# Notebook: a minibinder against an isochorismatase-like domain protein

The target was an isochorismatase-like domain-containing protein from unclassified Chloroflexota.

Target sequence: MSDNKTALVVIDAQVNMSDPDYPCYDARGVIGKLRTLIDKAHAADVPVIYIQNNGPEGEVDYPHTPGWEIDPEVAPAPGDTIIEKTTPDSFHETSLGEKLAAGGIKDLVIAGFQTDWCVQTTTRQAVNFGYNVTLVKDAHSTLDGKTRMASEIIAETNAELGEIATLKEASQVSF

Starting binder, the first running best: MVDLTKKQQERYERVLKRLAEEGYEITDELPARLKIFIKRMFGKIKNDNDALKRFKKYKRRRDRFEEFD

The predicted pose of the binder on its target:
Amino acid sequence: MSDNKTALVVIDAQVNMSDPDYPCYDARGVIGKLRTLIDKAHAADVPVIYIQNNGPEGEVDYPHTPGWEIDPEVAPAPGDTIIEKTTPDSFHETSLGEKLAAGGIKDLVIAGFQTDWCVQTTTRQAVNFGYNVTLVKDAHSTLDGKTRMASEIIAETNAELGEIATLKEASQVSF
Amino acid sequence: MVDLTKKQQERYERVLKRLAEEGYEITDELPARLKIFIKRMFGKIKNDNDALKRFKKYKRRRDRFEEFD
Repeated sequence: MSDNKTALVVIDAQVNMSDPDYPCYDARGVIGKLRTLIDKAHAADVPVIYIQNNGPEGEVDYPHTPGWEIDPEVAPAPGDTIIEKTTPDSFHETSLGEKLAAGGIKDLVIAGFQTDWCVQTTTRQAVNFGYNVTLVKDAHSTLDGKTRMASEIIAETNAELGEIATLKEASQVSF
Repeated sequence: MVDLTKKQQERYERVLKRLAEEGYEITDELPARLKIFIKRMFGKIKNDNDALKRFKKYKRRRDRFEEFD
């Protein structure tokens, strides 16, 4: 029971999130937090699953264009899993659920981009499917919204998701 | 409500005018979004053309997300 298997799920840590023209809020800082989480997971032999969003032609995340690539600072290691998706829900029409089940995974640590899009949607869906979710509250970010700055969105989303998931800072995460 | 410095306000006004000239619908939403963008990015923006390019990229990326509302 307390020995449930865990996976680290790194959502959409792709080059476009730190686009110098309009990066997600503190994108390089968040990438650094992801590096820390990935290193911890690797050291503990905990599976690391990257989710990679495939956008349509003309978008910054169109497959095999520079912005679509996983950020080099958090490049997958041999043995890491990469799962591609086309919607904010990392489970929708992907192999994520099957991969987690095959590994006996019940606990998820979630981080990445974007806070109020793919991160929130995937977190809510993981909880809905019965996973024990830890959201890494300082390892996700987003763009400014129509009426809220990104920092406000991050804080508000953490407050909302903290009602259904465990919140930890990256430094507090252990595997 | 976003509060802009005088220099930020001047850039905001010039960029908003350029957006209107390009056919963007000028509603309360677009001016508010541009103010947030200018406030955040002012120190990184090189000139009005740069501001326009960056804002268009931001808006396109954000609008794509909002379609899933």

Every structure and every binding outcome in this notebook was computed; nothing here was measured.

## Step 1: R64→F

Of the two, the running best and the R64→F variant, the better predicted binder of the target was the running best, so it was kept. R64 sat on the binder's helix 3, where it lay against the target's E59 and formed salt bridges with E59 and D61. The model did not place F64 with confidence, so its new contacts could not be read. The likely reason for the loss is charge: phenylalanine is neutral and cannot pair with two acidic residues.

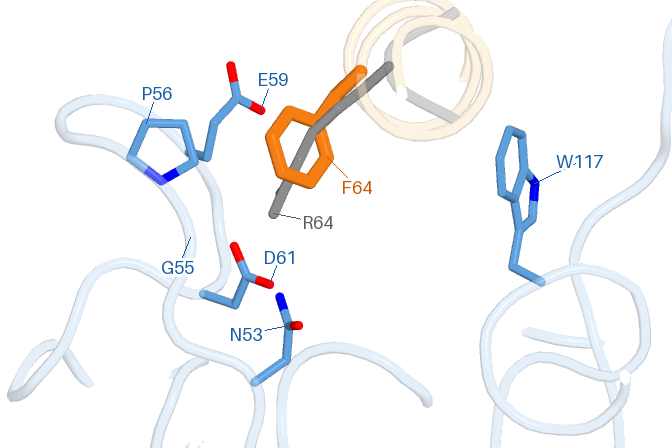
Close-up of R64→F, with the old side chain gray, the new one orange and the target's N53, G55, P56, E59, D61 and W117 blue. These views use one predicted model apiece and draw its polar contacts as dashes; the description keeps to bonds found in a majority of the models.

## Step 2: F37→W + R40→M

Within the binder, the F37→W + R40→M change was predicted to decrease affinity for the target, and by a large margin. The running best was unchanged. Both residues were on helix 2. F37 had packed on the target's Y22. R40 had packed on Y25, hydrogen-bonded to the backbone of P23 and C24, and formed a salt bridge with D144. Neither new side chain had a reliable position in the model. Methionine has no charge to offer D144, which probably contributed, but this step could not divide the blame between the two replacements.

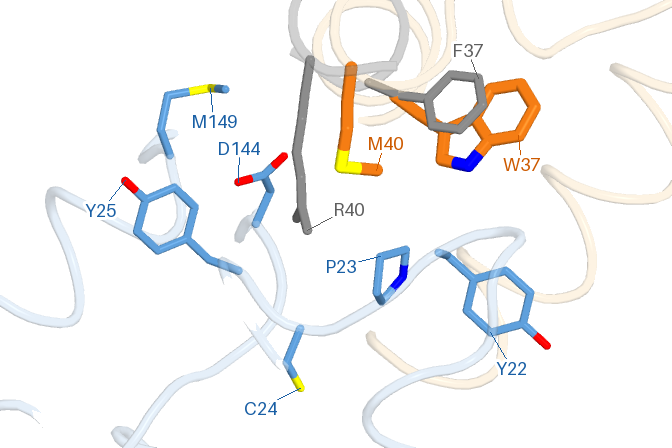
Close-up of F37→W plus R40→M, with the target's Y22, P23, C24, Y25, D144 and M149 drawn.

## Step 3: R54→I + D63→L

Against the running best, the R54→I + D63→L variant lost on predicted affinity, and the running best stayed in place. On helix 3, R54 had packed against the target's D21 and hydrogen-bonded to the backbone of P20 and D21. D63, on the same helix, had made only marginal contact with the target's K146. The modelled positions of I54 and L63 were both uncertain. Isoleucine can neither pair with an acid nor hydrogen-bond through its side chain, so losing R54 was plausibly the costlier half, though the pair was not separated here.

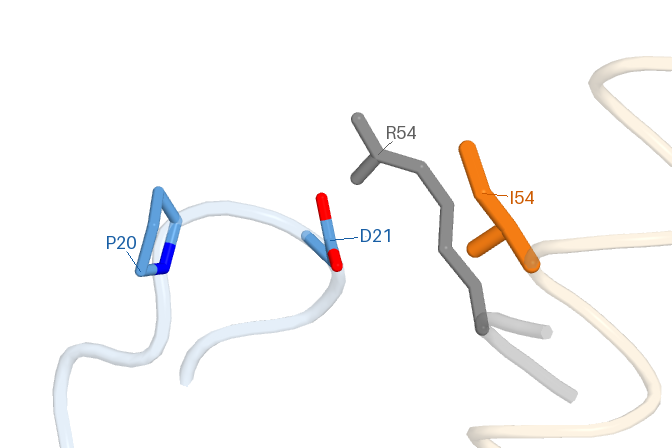
Close-up of R54→I, with the target's P20 and D21 drawn.

## Step 4: R40→Q

Of the two, the running best and the R40→Q variant, the running best was again the better predicted binder and was carried forward. This replacement tested R40 alone. Arginine had reached the backbone of the target's P23 and C24, packed on Y25 and paired with D144. Glutamine gave up all of that and rested on M149 instead. Two contacts near the other end of the site also disappeared: K53's salt bridge with D21 and K57's packing on D19. Glutamine is polar but uncharged, which suggests that polarity alone does not replace a positive charge beside D144.

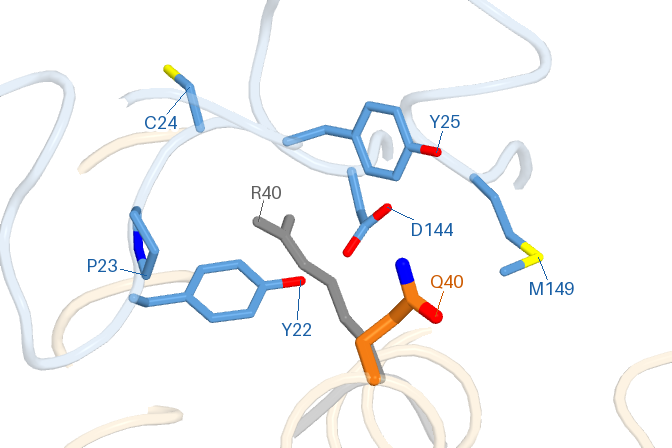
Close-up of R40→Q, with the target's Y22, P23, C24, Y25, D144 and M149 drawn.

## Step 5: I36→V

Within the binder, the I36→V change was predicted to decrease affinity for the target, so the running best did not change. I36, on helix 2, had packed on the target's D144, T147 and M149. Valine kept the first two and lost M149, while K57 stopped packing on D19. Valine is one carbon shorter than isoleucine, and the smaller side chain probably covered less of this loop.

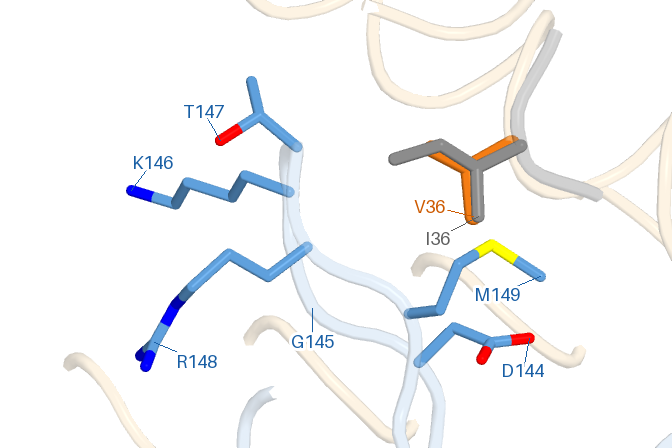
Close-up of I36→V, with the target's D144, G145, K146, T147, R148 and M149 drawn.

## Step 6: R33→Y

Against the running best, the R33→Y variant lost on predicted affinity and was not carried forward. R33, on helix 2, had packed on the target's K146 despite both residues being positively charged. Y33 removed that clash of like charges, packed on G145 and K146, and came with a backbone-to-backbone hydrogen bond to K146. The binder's D63 also gained a salt bridge with K146. Elsewhere, K53 lost its salt bridge with D21, K57 its packing on D19, and Y58 its hydrogen bond to the backbone of G145. The local gains looked favorable, so the loss may lie in those distant contacts.

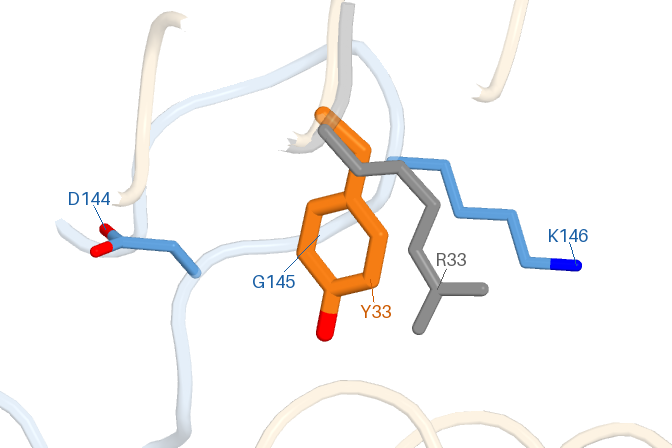
Close-up of R33→Y, with the target's D144, G145 and K146 drawn.

## Step 7: R54→E

Of the two, the running best and the R54→E variant, the better predicted binder was the running best, by a wide margin, and it stayed. R54 had lain against the target's D21 and hydrogen-bonded to the backbone of P20 and D21. The model gave no dependable position for E54. The replacement reversed the charge, and a negative side chain facing the negative D21 would be expected to repel it.

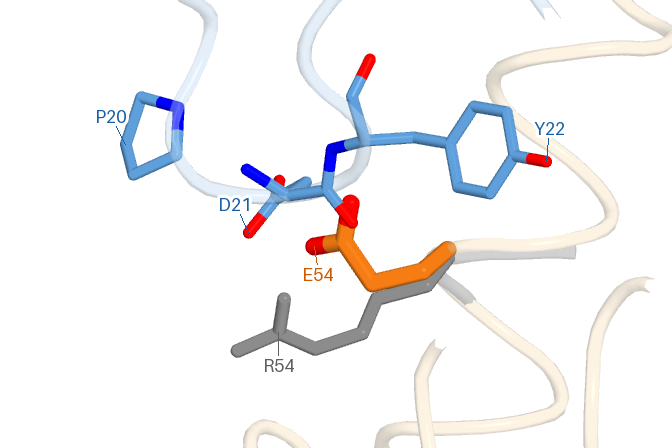
Close-up of R54→E, the variant laid onto the earlier design's pose, with the target's P20, D21 and Y22 drawn.

## Step 8: R54→V

Within the binder, the R54→V change was predicted to decrease affinity for the target, and the running best was retained. V54 still packed on D21 but no longer hydrogen-bonded to the backbone of P20 and D21. Other contacts shifted: I36 gained packing on the target's R148 and R61 gained a salt bridge with D19, while R40 lost Y25, K53 lost its salt bridge with D21 and K57 lost D19. A small hydrophobic side chain can touch an acid but cannot satisfy its charge, which probably explains at least part of the result.

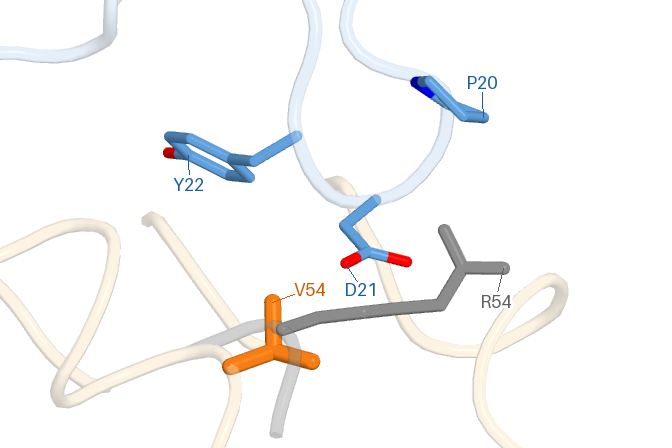
Close-up of R54→V, with the target's P20, D21 and Y22 drawn.

## Step 9: R33→M

Against the running best, the R33→M variant won on predicted affinity and became the new running best. M33 still packed on the target's K146, now without a like charge beside it. R62 gained a hydrogen bond to the backbone of D144, and R61 lost one to the backbone of Y22. Relief from repulsion is a reasonable part of the explanation, but not a complete one, because tyrosine had also removed the charge and ranked worse. Methionine kept the contact with K146 without the wider losses seen with tyrosine.

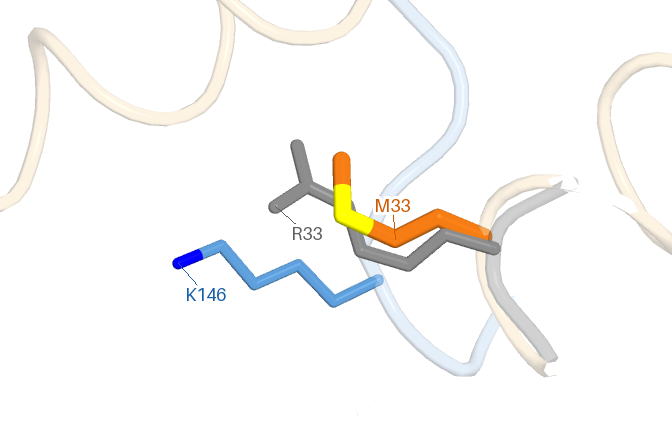
Close-up of R33→M, with the target's K146 drawn.

## Step 10: A32→S + K53→R

Of the two, the running best and the A32→S + K53→R variant, the better predicted binder was the variant, and both replacements were carried forward. A32, on helix 2, had only grazed the target's K146; S32 hydrogen-bonded to that residue's backbone. On helix 3, R53 kept the salt bridge with D21 that K53 had made. The new hydrogen bond is the clearest visible gain, but the two replacements were never tried apart, so neither can be credited alone.

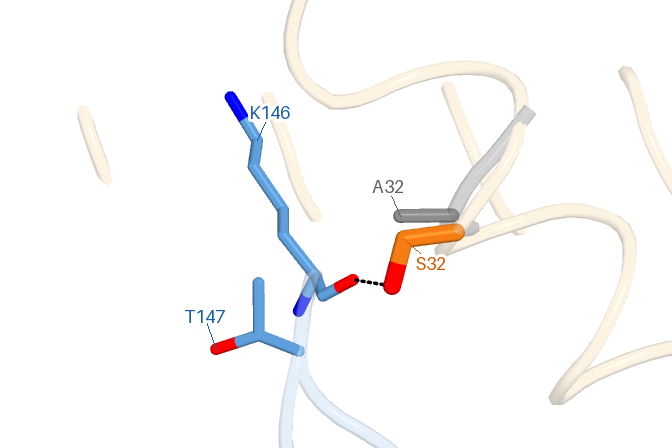
Close-up of A32→S, with the target's K146 and T147 drawn.

## Step 11: K35→R

Within the binder, the K35→R change was predicted not to alter affinity for the target, and the running best stayed as it was. Neither K35 nor R35, on helix 2, held a steady contact with the target. The replacement also kept the positive charge, so a neutral result fits on both counts.

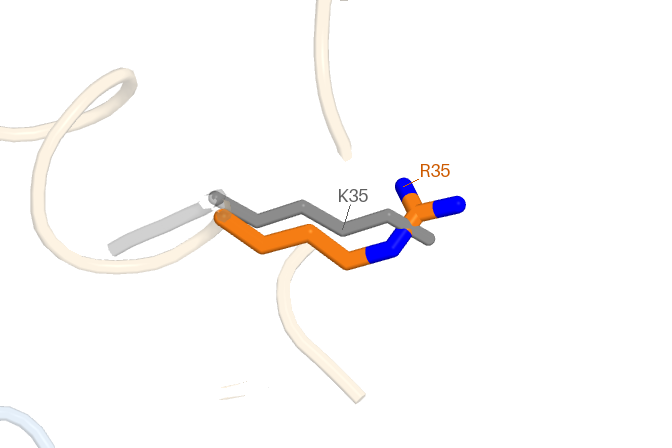
Close-up of K35→R, with no target residue close enough to be drawn.

## Step 12: F65→Y

Against the running best, the F65→Y variant tied on predicted affinity, so the running best was kept. F65, on helix 3, had packed on the target's W117. Y65 kept that aromatic contact, added packing on Q114, and hydrogen-bonded to Q114 and T142. The extra contacts brought no predicted gain. One possibility is that the polar group's cost of leaving water offset them; the contacts themselves do not settle it.

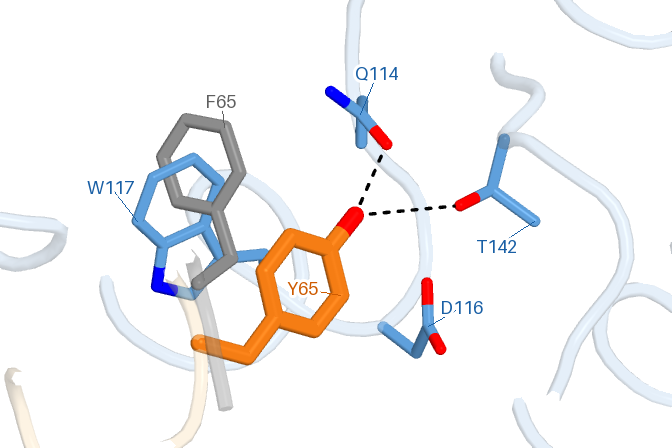
Close-up of F65→Y, with the target's Q114, D116, W117 and T142 drawn.

## Step 13: R40→L + F65→Y

Of the two, the running best and the R40→L + F65→Y variant, the better predicted binder was the running best, by a wide margin, and it remained. R40 had packed on the target's Y22 and Y25, hydrogen-bonded to the backbone of P23 and C24, and paired with D144. L40 packed only on M149. Y65 again met Q114 and W117. R54 gained a salt bridge with D21, while E66 lost one with K146. Since F65→Y alone had been neutral, the loss most likely came from removing the charge at position 40.

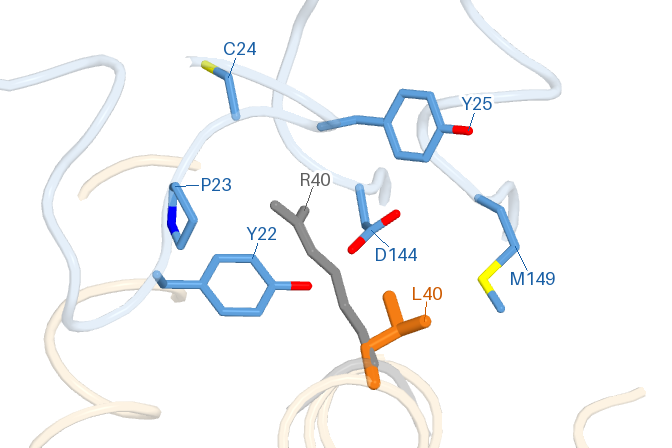
Close-up of R40→L, with the target's Y22, P23, C24, Y25, D144 and M149 drawn.

## Step 14: R62→M + F65→V

Within the binder, the R62→M + F65→V change was predicted to decrease affinity for the target, and the running best was kept. R62, on helix 3, had formed a salt bridge with the target's D116 and packed on G145. M62 made only slight contact with D144, G145 and K146. V65 still packed on W117, though without an aromatic ring. Losing the charge opposite D116 is a likely contributor, but the smaller residue at 65 may also have mattered.

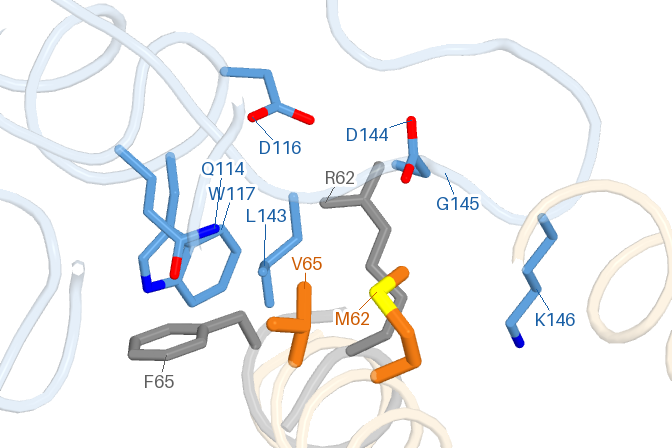
Close-up of R62→M plus F65→V, with the target's Q114, D116, W117, L143, D144, G145 and K146 drawn.

## Step 15: I36→V + R54→V

Against the running best, the I36→V + R54→V variant lost heavily on predicted affinity and was not carried forward. V36 kept the target's D144 and T147 but lost R148 and M149. V54 kept its packing on D21 but lost the hydrogen bonds to the backbone of P20 and D21. S32's hydrogen bond to the backbone of K146 and K57's packing on D21 went too. Each replacement had ranked worse alone in an earlier background, so both probably contributed.

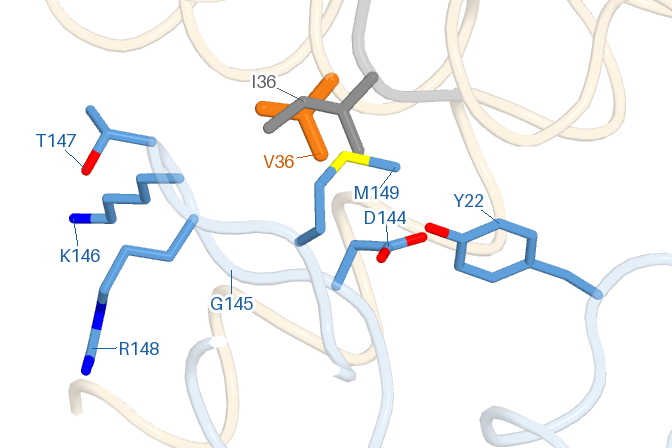
Close-up of I36→V, with the target's Y22, D144, G145, K146, T147, R148 and M149 drawn.

## Step 16: I36→Y

Of the two, the running best and the I36→Y variant, the better predicted binder was the variant, which became the running best. Y36 kept all of isoleucine's packing, on the target's D144, T147, R148 and M149, and added hydrogen bonds to the backbone of T147 and R148. E29 gained packing on T147 but lost its salt bridge with K146, and S32 lost its hydrogen bond to K146's backbone. The larger side chain, able to pack and hydrogen-bond at once, seems to have outweighed those losses.

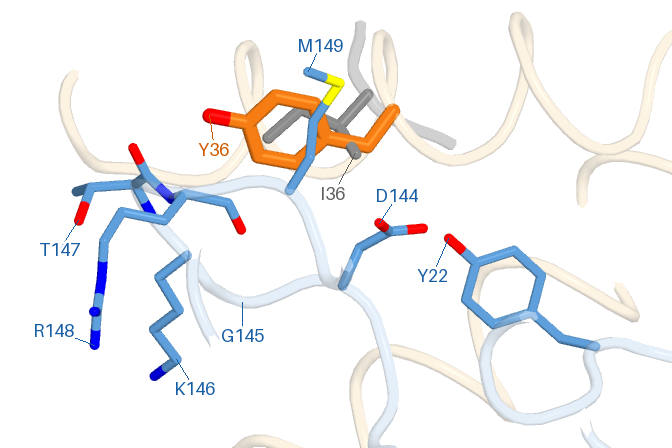
Close-up of I36→Y, with the target's Y22, D144, G145, K146, T147, R148 and M149 drawn.

## The overall best

The last running best was the overall best, predicted to bind far better than the starting design. It carried A32→S, R33→M, I36→Y and K53→R.

Final binder: MVDLTKKQQERYERVLKRLAEEGYEITDELPSMLKYFIKRMFGKIKNDNDALRRFKKYKRRRDRFEEFD

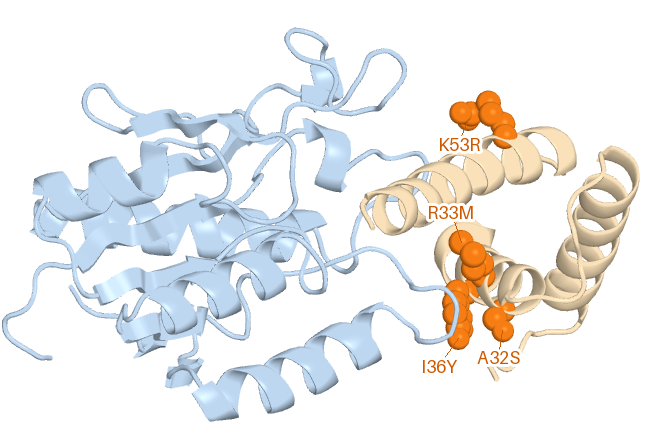
The whole final complex, with the target pale blue, the binder pale orange, and the side chains that differ from the start shown as orange spheres.

## What this target wants from a binder

The predictions favor arginine where the binder faces the target's acidic residues. At position 40, beside D144, glutamine alone ranked worse, and the variants containing methionine or leucine ranked far worse. At position 54, beside D21, valine ranked worse and glutamate far worse; isoleucine also lost, though alongside another replacement. R64, near E59 and D61, did not tolerate phenylalanine. R62, near D116, probably matters too, but it was tested only together with F65→V.

Along the target's loop from D144 to M149, the predictions favor a broad side chain at position 36. Valine fell behind isoleucine, and tyrosine, which packs and also hydrogen-bonds to the backbone, moved ahead. Beside K146, position 33 favored methionine over both arginine and tyrosine, so removing the positive charge helped only with the right replacement.

Near W117, position 65 accepted phenylalanine or tyrosine equally; valine there remains unresolved. Serine at 32 and arginine at 53 arrived together in a better design, but their separate values are unknown, and serine's hydrogen bond was absent from the final model. Position 35, which holds no steady contact, offered nothing through a swap of lysine for arginine.

The things to avoid, on these predictions, are neutral or acidic side chains opposite the target's acids, and trimming the side chain that covers the 144–149 loop.